Interviewer: An arginine heads a largely hydrophobic strand in our target, a bacterial methyltransferase domain-containing protein. Here is the target sequence: MATLEFGEEGARQVERTYATPDVVAQRAQVLALLAPQAGERVLDIGSGPGYLAESIADAVGPTGAVHGLDPSEAMNALAKARCTSRPWVHIQ

The starting binder is this nanobody: QVQLQESGGGLVQAGGSLRLSCAASGRGLSDYVLGWFRQAPGKEREFVAAVRWSTGTTYNADSVKGRFTISRDNAKNTVSLQMNSLKPEDTAVYYCAARGSLVKLDSDDIYWGQGTQVTVSS

Designer: Every structure and every shift in binding here comes from computation, not measurement. Numbering runs sequentially along each chain, without an antibody scheme.

Interviewer: Start in the binder's CDR3 loop. What's the binding verdict on p.Lys104Arg + p.Leu105Ile?

Designer: The starting nanobody has no reliable placement on the target, so its contacts are unknown. The prediction is unfavorable: weaker binding. Charge and hydrophobicity are conserved, but this candidate also lacks a dependable pose, leaving the loss unexplained.

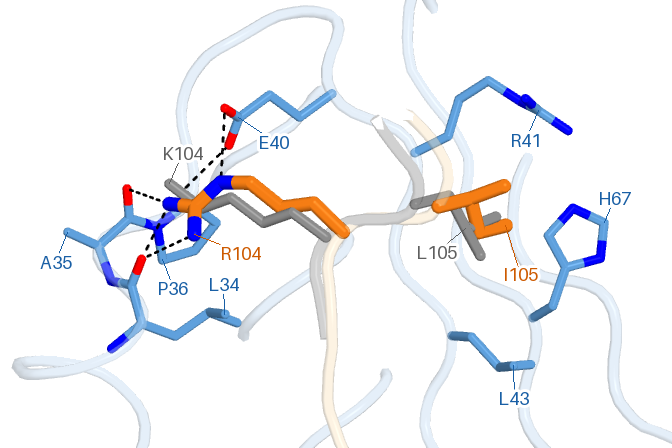
The p.Lys104Arg + p.Leu105Ile mutations, old side chains gray and new orange, with target residues including Glu40, Arg41 and Leu43 in blue. The close-ups each come from a single predicted structure, whose polar contacts are dashed; the text counts only contacts that most of the models share.

Interviewer: Should p.Thr58His + p.Leu102Phe, in CDR2 and CDR3, be avoided?

Designer: Yes, predicted binding drops. Both positions gain a ring, but no convincing pose emerges, and this pair alone cannot tell us which hurts.

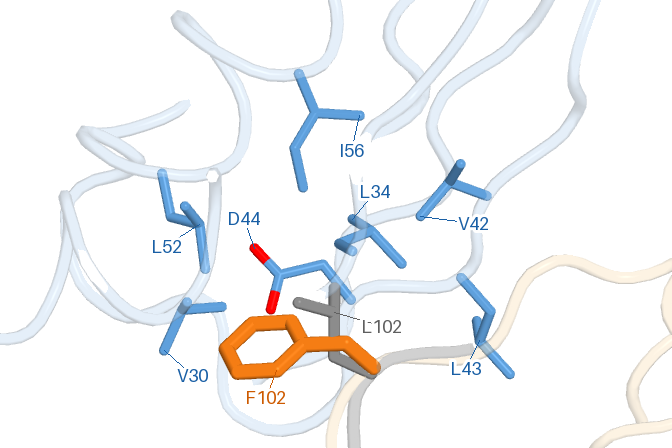
The p.Leu102Phe mutation beside target Leu34, Asp44 and Leu52.

Interviewer: Any binding penalty from p.Leu102Gly + p.Asp106Thr?

Designer: Yes, a predicted penalty. CDR3 gives up a hydrophobic side chain and a negative charge, with no trustworthy contacts to show which matters.

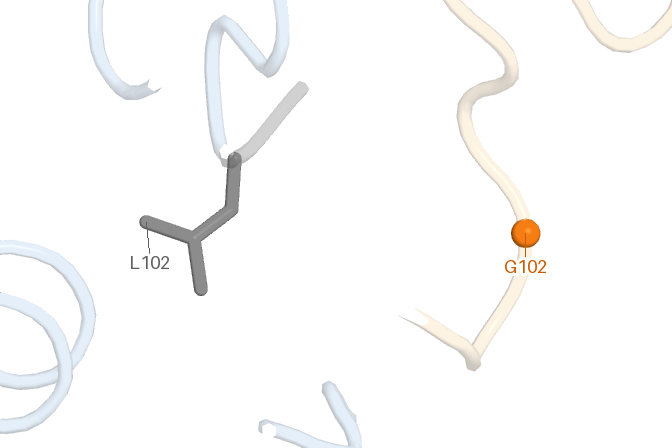
The p.Leu102Gly mutation, with the old binder laid onto the new pose and no target residue near enough to draw.

Interviewer: What's the verdict on p.Leu105Gly + p.Asp106Asn?

Designer: Indifferent: no real change in computed binding. This also removes bulk and charge from CDR3, and placement stays uncertain. The starting nanobody remains the best design so far.

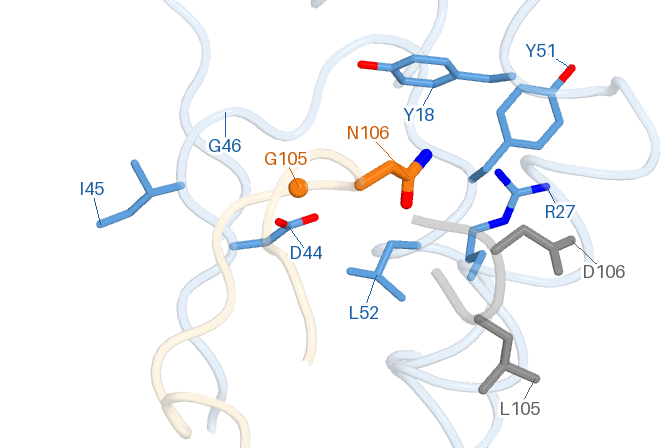
The p.Leu105Gly + p.Asp106Asn mutations near target Tyr18, Arg27 and Tyr51, with the old binder laid onto the new pose.

Interviewer: Should p.Lys104Tyr be avoided?

Designer: Yes, binding is expected to drop. An aromatic ring replaces a flexible, charged chain, but the pose is too doubtful to supply a reason.

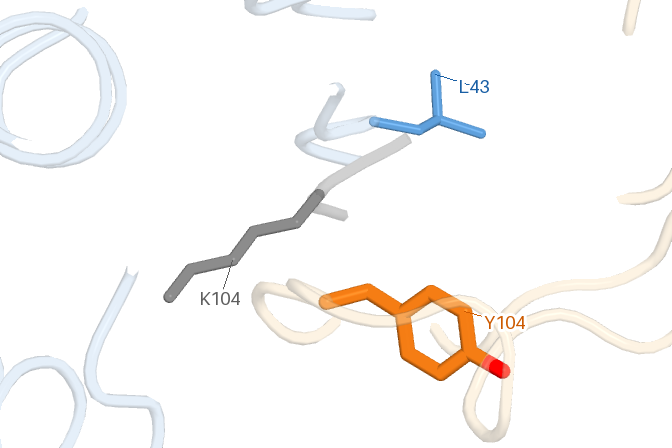
The p.Lys104Tyr mutation near target Leu43, with the old binder laid onto the new pose.

Interviewer: Any penalty from p.Leu102Phe alone?

Designer: Yes, modelled binding weakens even without the change at binder position 58. Phenylalanine may be too bulky here, though there is no settled pose to confirm that.

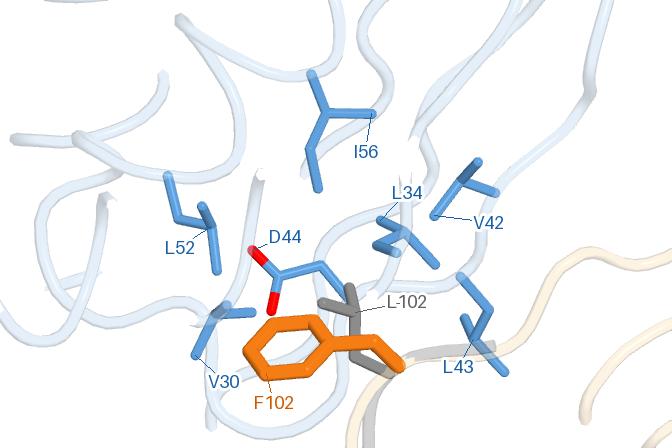
The lone p.Leu102Phe mutation with target Val30, Leu34 and Leu52.

Interviewer: What's the verdict on p.Ser101Ala, also in CDR3?

Designer: Favorable: stronger predicted binding, making this the best design so far. The nanobody now takes a definite pose, its Ala101 forming a backbone-to-backbone hydrogen bond with target Ile45. Serine has the same backbone, so that bond alone doesn't explain the gain. Perhaps shedding the hydroxyl helps the loop lie along this hydrophobic strand.

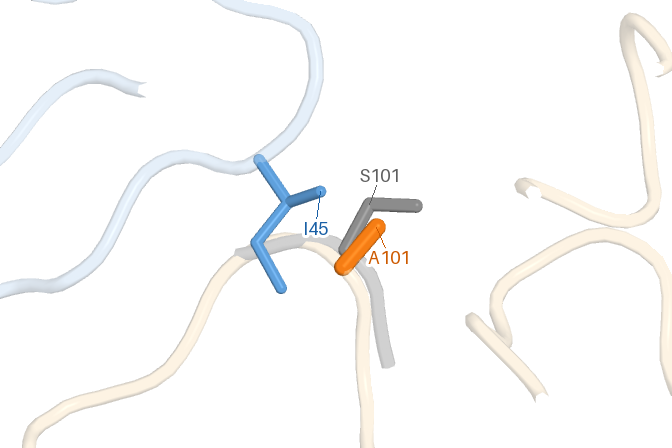
The p.Ser101Ala mutation beside target Ile45.

Interviewer: With Ala101 carried forward, binder Asp106 forms a salt bridge with target Arg41. Should p.Asp106Leu be avoided?

Designer: Yes, predicted binding falls. The pose becomes uncertain, plausibly because leucine offers the arginine no opposite charge.

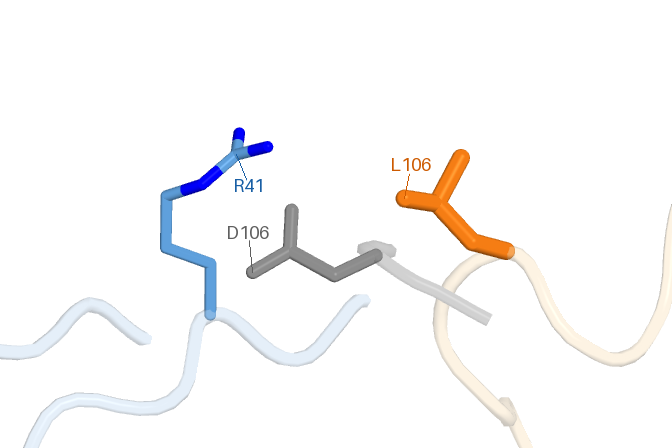
The p.Asp106Leu mutation near target Arg41, with the candidate laid onto the earlier design's pose.

Interviewer: Binder Gly100 just grazes target Ile45, while binder Leu102 rests against target Leu34, Asp44 and Leu52. Any penalty from p.Gly100Leu + p.Leu102Arg?

Designer: Yes, a computed penalty, and no dependable pose remains. Arginine may put charge into a mostly hydrophobic patch, or replacing glycine may crowd the loop. The effects aren't separated.

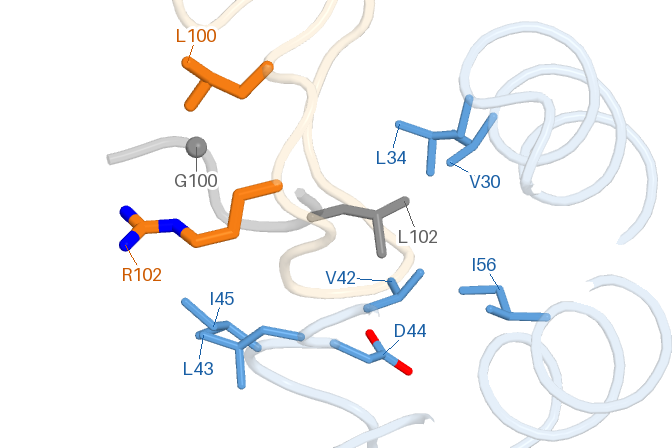
The p.Gly100Leu + p.Leu102Arg mutations with target Leu34, Asp44 and Ile45.

Interviewer: Binder Lys104 hydrogen-bonds to the backbone of target Leu34 and Ala35, lies against target Leu34 and Glu40, and forms a salt bridge with that glutamate. What's the verdict on p.Lys104Arg alone?

Designer: Unfavorable: weaker predicted binding, with the placement now in doubt. Positive charge apparently isn't enough. Lysine's compact tip probably fits among those oxygens better than arginine's broad, flat group.

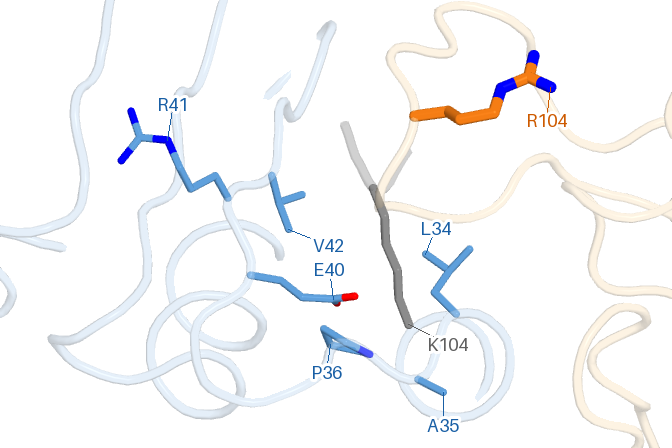
The p.Lys104Arg mutation with target Leu34, Ala35 and Glu40.

Interviewer: Binder Leu105 pairs backbones with target Arg41 and nestles against it and target Leu43, while binder Gly100 has only its glancing contact. Should p.Gly100Tyr + p.Leu105Trp be avoided?

Designer: Yes, modelled binding drops, and the candidate finds no clear position. Large rings might disrupt the strand pairing, though either mutation could be responsible.

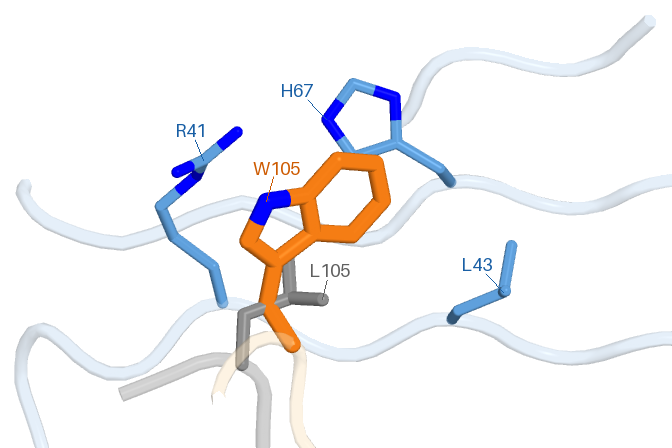
The p.Leu105Trp mutation with target Arg41, Leu43 and His67.

Interviewer: Back to the aspartate that pairs with target Arg41. Any penalty from p.Asp106Gln?

Designer: Yes, binding is predicted to weaken, and the pose is unreliable. Glutamine can hydrogen-bond but is neutral. Together with the leucine result, that suggests the negative charge matters once the loop sits this way.

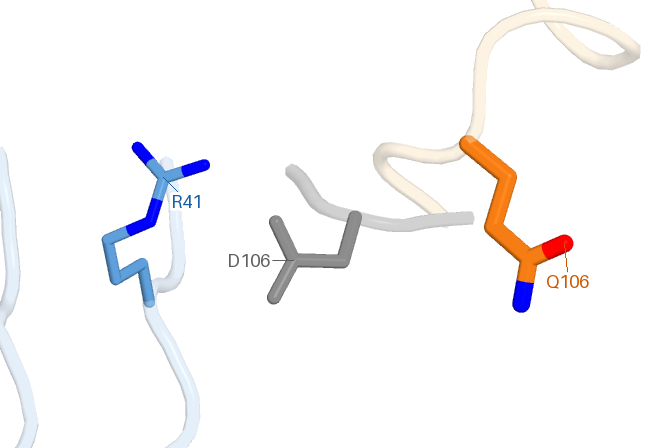
The p.Asp106Gln mutation near target Arg41, with the candidate laid onto the earlier design's pose.

Interviewer: Binder Thr58 brushes target Pro71, and Arg99 in CDR3 leans on target Leu43 and Ile45. What's the verdict on p.Thr58Ile + p.Arg99Tyr?

Designer: Favorable: much stronger predicted binding, so both join Ala101 in the best design so far. Binder Ile58 still only brushes the proline, and Tyr99 meets the same two hydrophobic residues. In the binder's framework, Phe47 gains contact with target Leu43 and Ile45, and Glu44 gains a salt bridge to target Arg41. Binder Tyr59 loses its hydrogen bond to the backbone of target Gly46. An uncharged ring probably suits this greasy surface better than arginine does, but neither mutation appears alone, so the credit belongs to the pair.

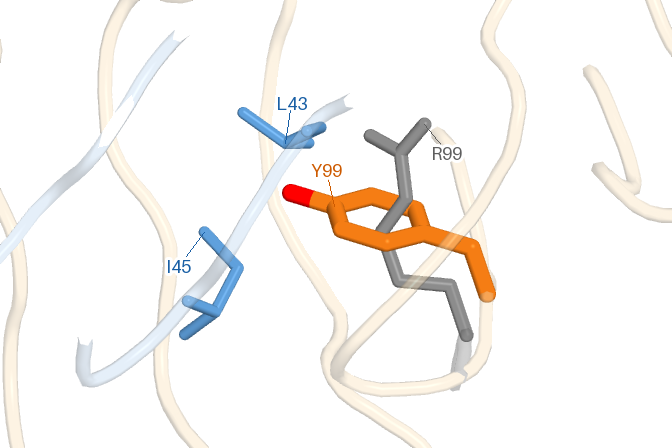
The p.Arg99Tyr mutation with target Leu43 and Ile45.

Interviewer: Tyr59 in CDR2 still touches target Ile45, Gly46, Leu69, Asp70 and Pro71, and binder Leu105 keeps its contacts with target Arg41 and Leu43. Should p.Tyr59Arg + p.Leu105Ile be avoided?

Designer: Yes, predicted binding drops sharply, and no credible pose survives. Losing the ring could strip away broad packing, while isoleucine's branching near the backbone could fit poorly. Their shares are unknown.

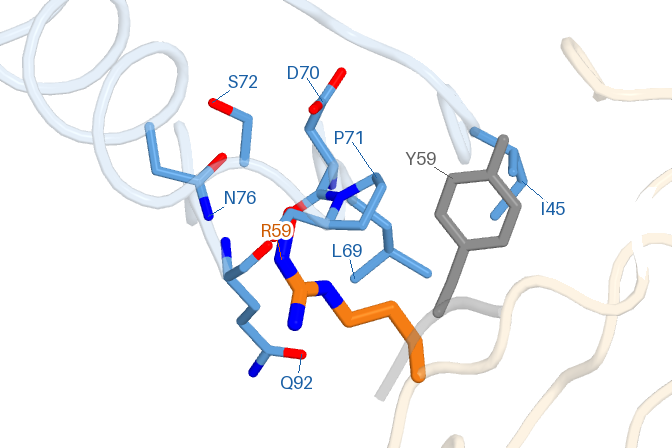
The p.Tyr59Arg mutation with target Ile45, Leu69, Asp70 and Pro71.

Interviewer: Binder Lys104 engages target Leu34, Ala35 and Glu40, and its neighbor lies along target Arg41 and Leu43. Any penalty from p.Lys104Arg + p.Leu105Arg?

Designer: Yes, a large computed penalty, with placement unresolved. The first mutation is already unfavorable alone in an earlier design. The second may add to that by putting positive charge beside target Arg41 and sacrificing hydrophobic contact.

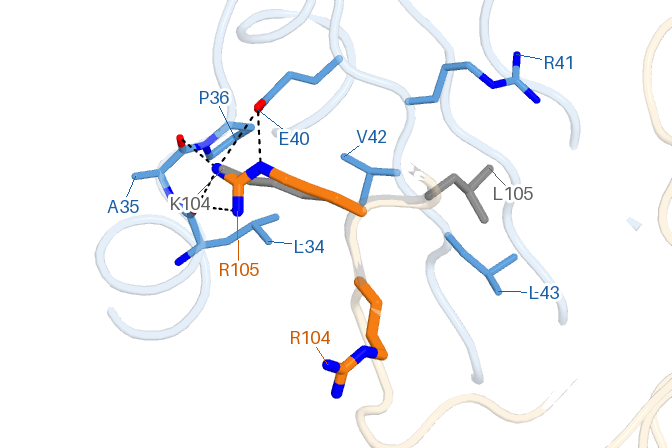
The p.Lys104Arg + p.Leu105Arg mutations with target Leu34, Glu40, Arg41 and Leu43.

Interviewer: Binder Ala101 has its backbone bond to target Ile45. What's the verdict on p.Ala101Lys?

Designer: Indifferent: no real change in expected binding, so alanine stays. Lysine keeps that bond, although binder Arg52 loses its own to the backbone of target Ile45. A contact made through the backbone probably leaves room for a longer side chain.

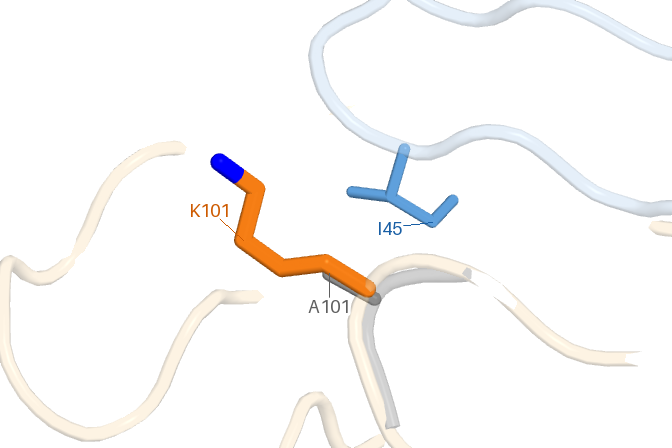
The p.Ala101Lys mutation beside target Ile45.

Interviewer: Which design is best overall?

Designer: The one carrying p.Thr58Ile + p.Arg99Tyr + p.Ser101Ala, predicted to bind far better than the start, with a confidently modelled interface: QVQLQESGGGLVQAGGSLRLSCAASGRGLSDYVLGWFRQAPGKEREFVAAVRWSTGTIYNADSVKGRFTISRDNAKNTVSLQMNSLKPEDTAVYYCAAYGALVKLDSDDIYWGQGTQVTVSS

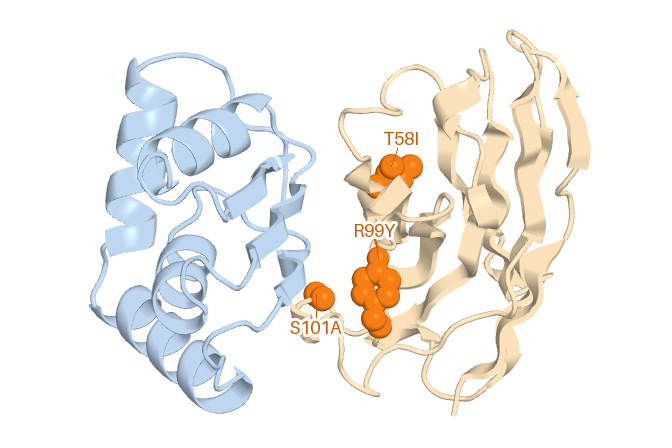
The whole final complex, target pale blue and binder pale orange, with side chains that differ from the start as orange spheres.

Interviewer: What does this target want from a binder?

Designer: The predictions favor a CDR3 that runs along the target's strand, with binder Ala101, Val103 and Leu105 pairing backbones with target Ile45, Leu43 and Arg41, respectively. Binder position 101 prefers alanine to serine and tolerates lysine.

They also favor hydrophobic and aromatic cover: binder Tyr99 and Phe47 over target Leu43 and Ile45, binder Tyr59 reaching target Leu69 and Pro71, and binder Leu102 against target Leu34 and Leu52. Matched charges complete the site, with binder Lys104 meeting target Glu40, and binder Asp106 and Glu44 meeting target Arg41.

In the binder, they argue against neutralizing Asp106, replacing Lys104 even with arginine, or putting phenylalanine at 102. Bulky residues at 100, arginine at 59 or 102, and replacements for Leu105 also look risky, though that evidence comes only from paired mutations.